# Minibinder substitutions against an Endonucleobacter 2Fe-2S domain protein

The target is a 2Fe-2S iron-sulfur cluster binding domain-containing protein from Endonucleobacter.

Target sequence: MHEIKFSDRSYILETGETLLDGLLRQGARVPYSCKSGICHSCLLKLECGNPPKGSQVLLSQKQIQSRYILACQSKINSNIHIKLMKRDDTPATIISTTATTTTCVTLELHLRFPVQALTESSQSDLTLIINHALSKQCAIENIDKNGQKLSIVVERTVGDNFSTWIHEKANKGSQVMLQFI

Starting binder: PSRHLSKTERRLLELVEKFIKTLKENKQMFQEMVEEAKEKGEDYYEYQYIYYIFKERLEFMKRLKAIIEA

The predicted pose of the binder on its target:
């Protein structure tokens, strides 16, 4: 028998038992769908311990390097600590650009995934990522009540490729990445 | 009215309906986890992210079902 730590609770599973089945039988709330390794709904992050047998066979090298495992393909053979995947960024689409002053543009952004931080009063900044070379921390101007749309203001700065892209190349439909700190 | 489905189409529909069932169950489970965390004032971002994945996949599978039955 082995101890599996999931979300601050411990579960006892038998050697060779699948991680998904053992956790589900004990009432753990683990995401899944196909149980065949194809859909990746059961992807979890391995915090401590060795990857279980079979857990990474169907994963990309990037996923393996990130220490992800597939719960439905994991045969338990040691003590491990796992958690749900955490994401600190979201894709977003520029839905409008408005010149609010001669040097400032207001962007309205639609987030692909609503973010909890946007419904809390303490979040005031984000990092807007255009690509690997163009990113900047921006102040959030407004957030809608659902945390799905927000606006930022970008001031034109001479010699700044980020502000130049925002002012000259950003369009309705442009895809960006938002990262919350 | 629904058209008569071939044997292959019936097998495919069976698989799609099985996925719809599990997607609905998981969507509901993570929706509840989001609401529980909100009530406690806790971080719910991981749960909300997972909820949206299941929601998107469920909508896709519902469209696939409609195509098979058309």
């Amino acid at each position: 028998m082995h101890e599996i730590k999931f979300s601050d609770r411990s579960y006892i599973l038998e050697t060779g038992e699948t991680l998904l089945d053992g956790l589900l039988r004990q009432g753990a709330r683990v995401p899944y769908s196909c149980k065949s390794g194809i859909c990746h709904s059961c992807l979890l992050k391995l915090e401590c311990g060795n990857p279980p047998k079979g857990s990474q066979v169907l994963l990309s090298q990037k996923q393996i390097q990130s220490r992800y495992i597939l719960a439905c393909q994991s045969k338990i053979n040691s003590n491990i600590h796992i958690k749900l995947m955490k994401r600190d960024d979201t894709p977003a689409t520029i839905i409008s650009t408005t010149a609010t002053t001669t040097t400032c543009v207001t962007l309205e952004l639609h987030l692909r995934f609503p973010v909890q931080a946007l419904t809390e009063s303490s979040q005031s900044d984000l990092t807007l990522i255009i690509n690997h070379a163009l990113s900047k921390q921006c102040a959030i101007e407004n957030i809608d009540k659902n945390g799905q749309k927000l606006s930022i203001v970008v001031e034109r700065t001479v010699g700044d490729n980020f502000s130049t892209w925002i002012h000259e190349k950003a369009n309705k439909g442009s895809q960006v990445m938002l990262q919350f700190i | 009215p629904s058209r008569h489905l071939s044997k292959t189409e019936r097998r495919l529909l069976e698989l799609v309906e099985k996925f719809i069932k599990t997607l609905k169950e998981n969507k509901q489970m993570f929706q509840e986890m989001v609401e529980e965390a909100k009530e406690k004032g806790e971080d719910y971002y991981e749960y909300q992210y997972i909820y949206y994945i299941f929601k998107e996949r469920l909508e896709f599978m519902k469209r696939l079902k409609a195509i098979i039955e058309a």

Every structure and outcome here is a computed prediction, not a measurement.

## p.Tyr44Lys + p.Arg57Gln

In the starting binder, loop residue Tyr44 rests against target Gln116, and Arg57 in helix 2 hydrogen-bonds to target Ser41 and the Cys39 backbone. The substituted design is a poorer predicted binder and is dropped. Lys44 adds a salt bridge to target Glu120, but the shorter Gln57 makes neither hydrogen bond, which may outweigh that gain.

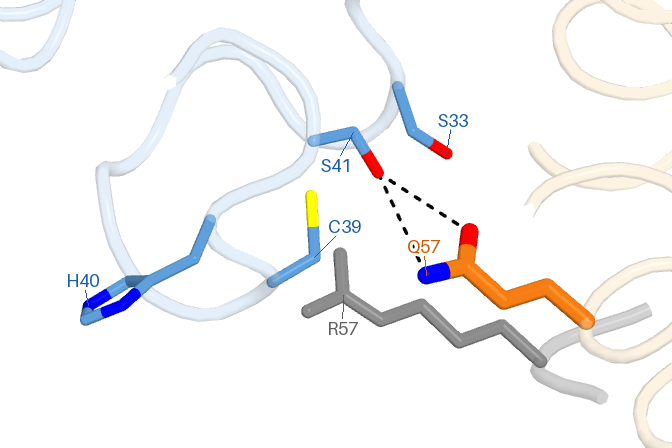
p.Arg57Gln beside target Ser33, Cys39 and Ser41, with the old side chain gray, the new one orange and target residues blue. Each close-up shows one of several predicted models, with close polar atoms joined by dashes; the text follows the consensus of the predictions, so the two can differ.

## p.Tyr49Phe

Binder Tyr49 in helix 2 lies against target Met85, Arg87 and Phe113. Predicted binding is essentially unchanged, so tyrosine stays. Phenylalanine keeps the latter two contacts, suggesting that the hydroxyl contributes little.

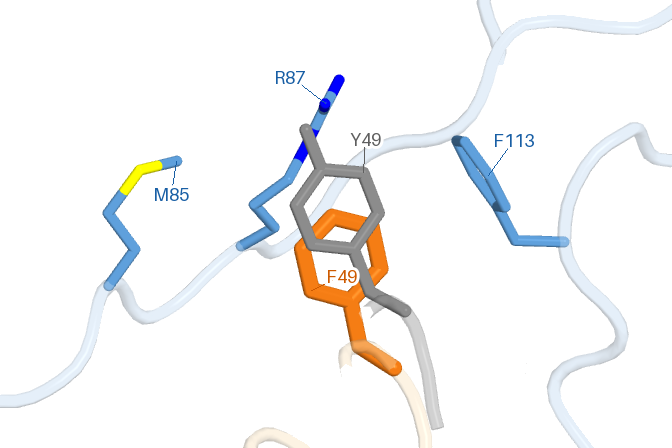
p.Tyr49Phe with target Met85, Arg87 and Phe113.

## p.Asn26Gln + p.Arg57Gln

Binder Asn26 in helix 1 hydrogen-bonds to the backbone of target Tyr32, while Arg57 bonds to target Cys39 and Ser41. The design scores level with the start and is not kept. Gln26 adds a bond to the target's Val30 backbone and Gln57 loses arginine's bonds, so the effects may cancel.

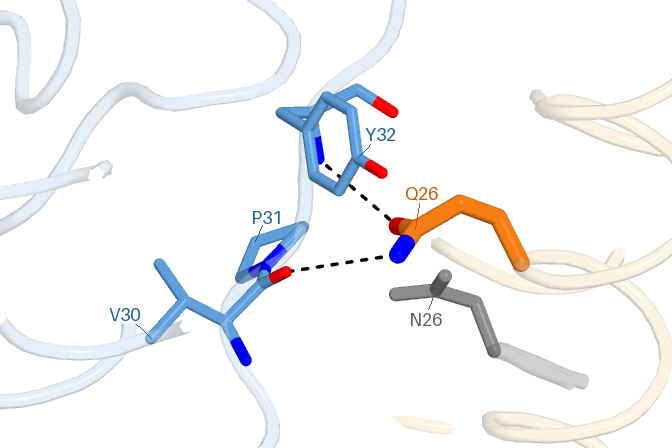
p.Asn26Gln with target Val30, Pro31 and Tyr32.

## p.Asp43Gln

Asp43, in the binder's loop, only grazes target Gln116. The calculation has no clear preference, and aspartate stays. Gln43 finds no lasting partner, consistent with a peripheral position.

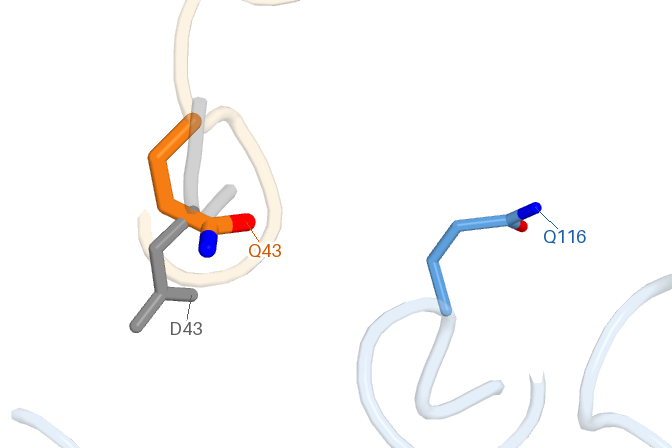
p.Asp43Gln near target Gln116.

## p.Thr22Tyr + p.Met33Asp + p.Glu46Trp + p.Tyr52Trp

Binder Thr22 hydrogen-bonds to target Ser33, Met33 touches target Arg29, Glu46 brushes target Met85 and Lys86, and Tyr52 lies on target Phe113 and Pro114. This design scores far below the running best and is discarded. It cannot be placed reliably on the target, so contacts offer no explanation, though three larger aromatic side chains may crowd the interface.

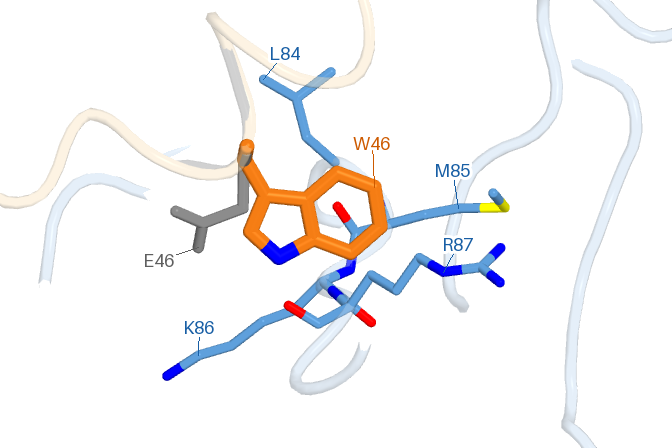
p.Glu46Trp, laid onto the earlier design's pose, with target Leu84 through Arg87.

## p.Phe30Trp + p.Tyr44Met + p.Tyr45His + p.Phe54Pro

Binder Phe30 touches target Pro31 and Leu84, and Phe54 touches target Pro31, Tyr32 and Ser41. Binder Tyr44 meets target Gln116, while Tyr45 bonds to the target's Asp89 backbone. Predicted binding is greatly reduced, and the set is rejected. No dependable binding arrangement emerges. Proline plausibly disrupts helix 2 while removing an interface ring, but its effect is not isolated.

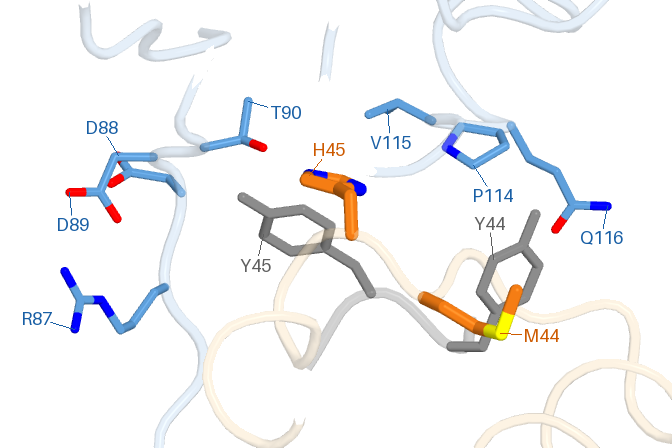
p.Tyr44Met + p.Tyr45His with target Arg87 through Thr90 and Pro114 through Gln116.

## p.Asn26Gln

Binder Asn26, which touches target Tyr32 and bonds to its backbone, now changes alone. The design is predicted to bind better and becomes the running best. Gln26 keeps those contacts, touches target Pro31 and bonds to the target's Val30 backbone. Its extra methylene probably supplies the reach. This also suggests that p.Arg57Gln masked the benefit earlier.

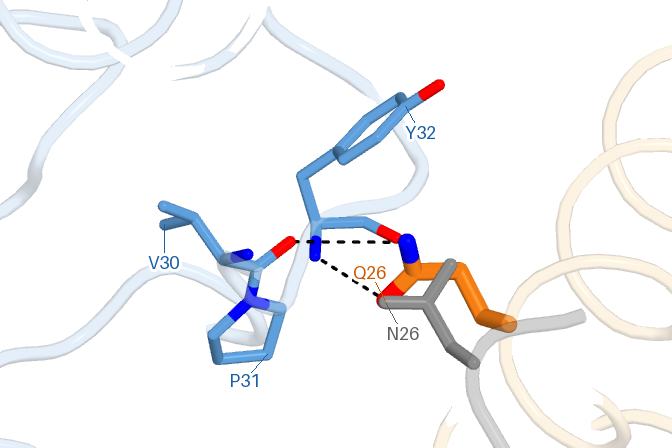
p.Asn26Gln beside target Val30, Pro31 and Tyr32.

## p.Phe19Met + p.Leu23Asp

In binder helix 1, Phe19 sits against target Cys34 and Leu23 scarcely reaches target Ser33. The calculation favors the pair, and both are carried forward. Met19 touches target Cys34 and Cys39, and Asp23 hydrogen-bonds to target Ser33. A flexible thioether may suit the cysteines, and a carboxylate can accept a bond that leucine cannot. Either could explain the gain.

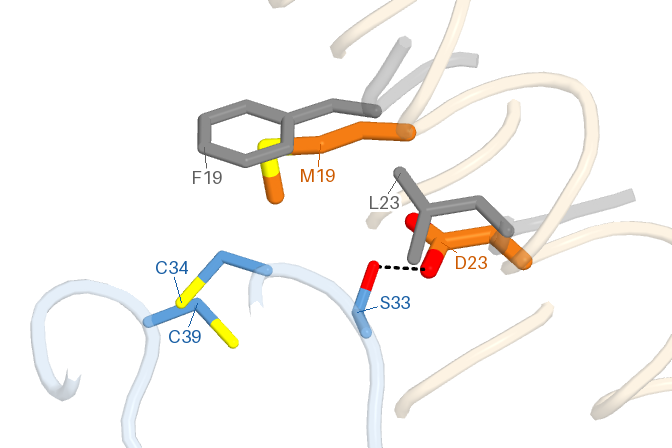
p.Phe19Met + p.Leu23Asp with target Ser33, Cys34 and Cys39.

## p.Arg11Ala + p.Lys18Arg + p.Phe30Trp + p.Gln48Glu

Binder Arg11 and Lys18 have no stable target contacts, Phe30 touches target Pro31, and Gln48 skims target Pro114. Predicted binding is improved, and all four substitutions enter the running best.

Trp30 spreads across target Arg29, Val30, Pro31 and Leu84. Binder Glu48 lies along target Val115 and Gln116 and bonds to the backbone of Gln116 and Ala117, whose amide groups would suit a carboxylate. Since binder Ala11 and Arg18 remain unengaged, the wider ring and new bonds are the likelier contributors.

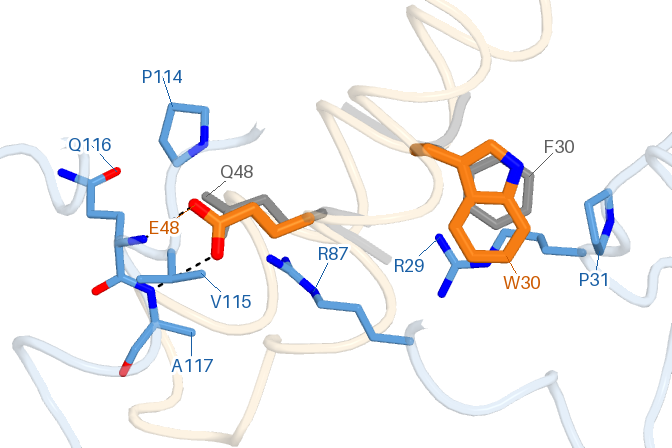
p.Phe30Trp + p.Gln48Glu with target Arg29, Pro31 and Pro114 through Ala117.

## p.Glu14Asp + p.Glu46Asp + p.Tyr51Phe + p.Ile53Met

Binder Glu46 now touches target Lys86 and bonds to the target's Arg87 backbone, Ile53 meets target Phe113, and binder Glu14 and Tyr51 lack steady target partners. The design scores about even with the running best and is set aside. Asp46 preserves the backbone bond, while Met53 only brushes target Ser41. These conservative changes appear tolerated together.

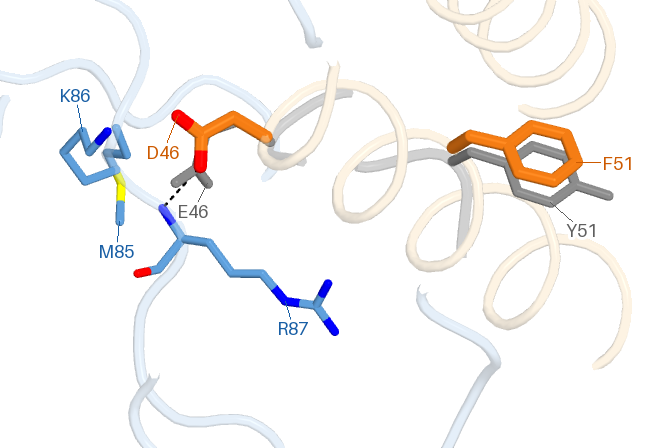
p.Glu46Asp + p.Tyr51Phe with target Met85, Lys86 and Arg87.

## p.Leu15Val + p.Met33Tyr

In binder helix 1, Leu15 lightly touches target Ile38 and Met33 rests on target Arg29. The result is a poorer predicted binder and is dropped. Tyr33 still meets target Arg29, but Val15 falls out of contact. Binder Met19 also loses target Cys34, and Gln26 loses target Val30 and Pro31, suggesting that the helix shifts.

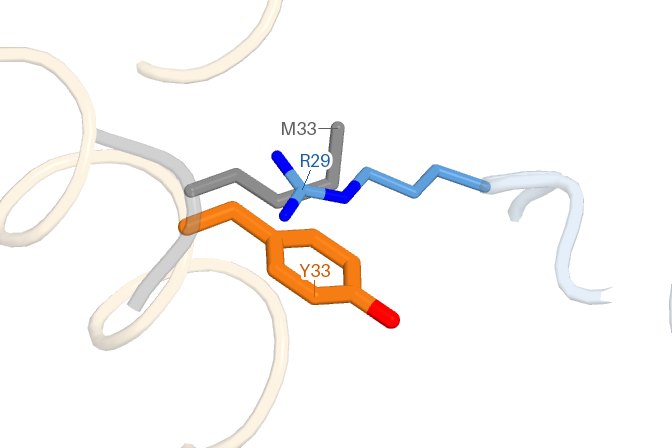
p.Met33Tyr beside target Arg29.

## p.Tyr47Phe + p.Glu48Tyr + p.Ile50Val + p.Phe54Tyr

Along binder helix 2, Tyr47 and Ile50 touch target Leu84, Glu48 bonds to target Gln116 and Ala117, and Phe54 meets target Pro31, Tyr32 and Ser41. The calculation strongly disfavors this design, leaving the running best in place. Phe47 keeps its contact and Tyr54 gains a bond to the target's Tyr32 backbone. However, Tyr48 loses glutamate's bonds and the smaller Val50 no longer reaches target Leu84, both plausible costs.

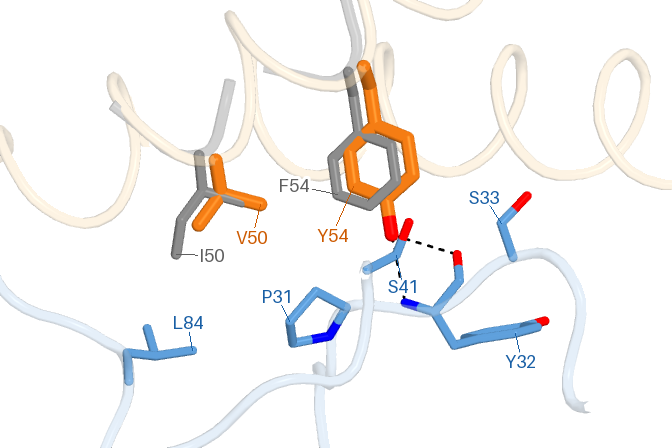
p.Ile50Val + p.Phe54Tyr with target Pro31, Tyr32, Ser41 and Leu84.

## p.Met19Val + p.Met29Trp

Binder Met19 spans target Cys34 and Cys39, and Met29 lies against target Arg29. The pair is predicted to bind much worse and is discarded. Val19 merely grazes target Ser33, apparently too short for the cysteines. Trp29 still contacts target Arg29, but that arginine's salt bridge moves from binder Glu36 to Glu32, perhaps to accommodate the ring.

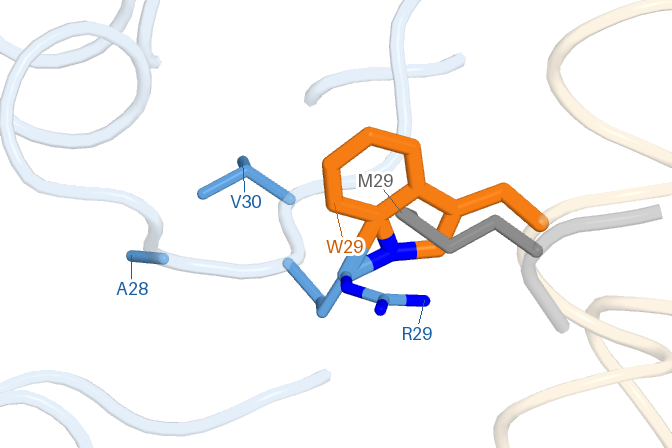
p.Met29Trp with target Ala28, Arg29 and Val30.

## p.Thr22Ile + p.Glu36Phe + p.Tyr47Phe + p.Arg57Glu

Binder Thr22 touches target Tyr32 and Ser33, Glu36 pairs with target Arg29, Tyr47 meets target Leu84, and Arg57 bonds to target Ser41. The design scores below the running best and is not kept. Binder Ile22 and Phe47 preserve their contacts, so the likelier costs are the salt bridge that Phe36 cannot make and the charge reversal to Glu57, which bonds to target Ser33 instead.

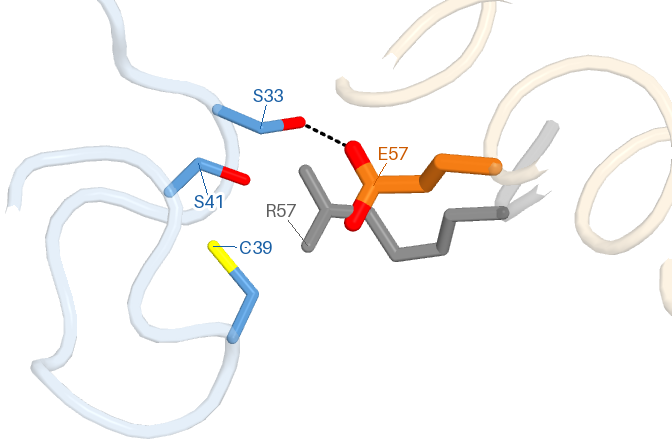
p.Arg57Glu with target Ser33, Cys39 and Ser41.

## p.Glu46Met + p.Glu56Leu

In binder helix 2, Glu46 contacts target Lys86 and Arg87, and Glu56 forms a salt bridge with target Arg112. Predicted binding is reduced, so both glutamates stay. Met46 lies along target Leu84 through Lys86 and Leu56 touches target Phe113, but the bridge and the bond to the target's Arg87 backbone disappear. These basic patches probably prefer acidic partners.

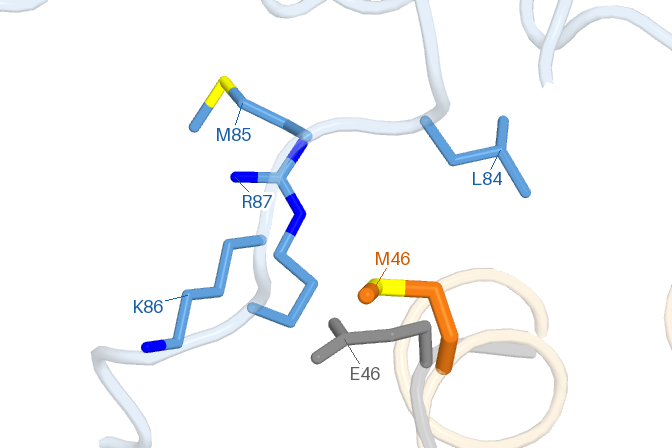
p.Glu46Met with target Leu84 through Arg87.

## p.Met29Arg + p.Glu48Ile

Binder Met29 rests on target Arg29, while Glu48 bonds to the target backbone at Gln116 and Ala117. The calculation disfavors the pair, and neither is retained. The new arginine brings a like charge close to target Arg29, and Ile48 touches target Pro114 but has no side-chain acceptor. Repulsion and lost hydrogen bonds may both contribute.

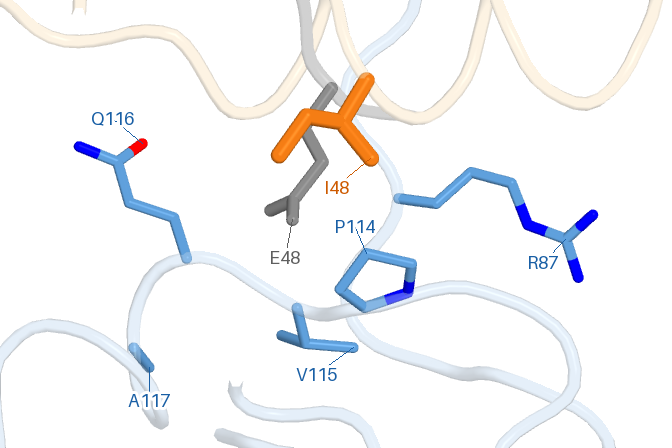
p.Glu48Ile with target Arg87 and Pro114 through Ala117.

## p.Tyr45Gln

Binder Tyr45 now sits among target Arg87, Ala117, Leu118 and Phe180. Predicted binding is about the same, and tyrosine stays. Gln45 bonds to the target backbone at Pro114 and Gln116, which may compensate for the lost ring contacts.

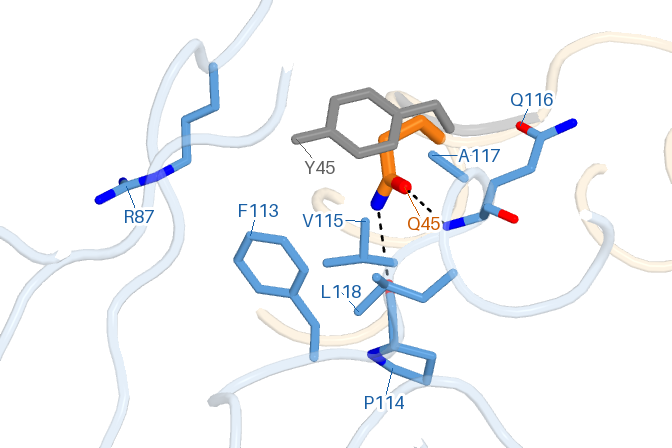
p.Tyr45Gln with target Arg87 and Phe113 through Leu118.

## The resulting binder

The best design carries p.Arg11Ala + p.Lys18Arg + p.Phe19Met + p.Leu23Asp + p.Asn26Gln + p.Phe30Trp + p.Gln48Glu. It is a far better predicted binder than the start, with a confidently modelled interface.

Final sequence: PSRHLSKTERALLELVERMIKTDKEQKQMWQEMVEEAKEKGEDYYEYEYIYYIFKERLEFMKRLKAIIEA

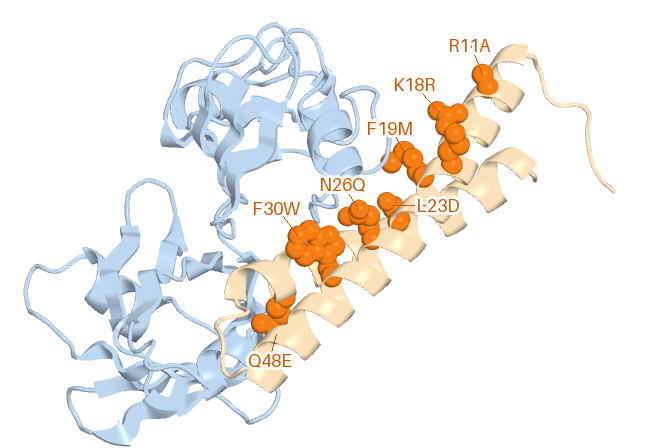
The final complex, with the target pale blue, the binder pale orange and substituted side chains as orange spheres.

## What the predictions favor

On binder helix 1, the predictions favor Gln26 reaching the target backbone at Val30 and Tyr32, the only gain shown by a single substitution. Combined substitutions support flexible Met19 against the target's cysteines, an acceptor such as Asp23 for target Ser33, and broad Trp30 over target Pro31 and Leu84. Target Arg29 appears well served by binder Met29 and Met33 with acidic Glu36 nearby.

On binder helix 2, they favor Glu48 for the target backbone at Gln116 and Ala117, acids at positions 46 and 56 facing basic residues, and Arg57 near target Ser41. Aromatic or aliphatic side chains at binder positions 47, 49, 50, 52 and 54 cover target Pro31, Leu84 and Phe113, while position 45 accepts tyrosine or glutamine.

The calculation disfavors designs that shorten binder residue 19, put positive charge beside target Arg29, replace interface glutamates with hydrophobic residues, add several bulky rings at once or place proline in helix 2. Each of these cautions is inferred from substitutions made together.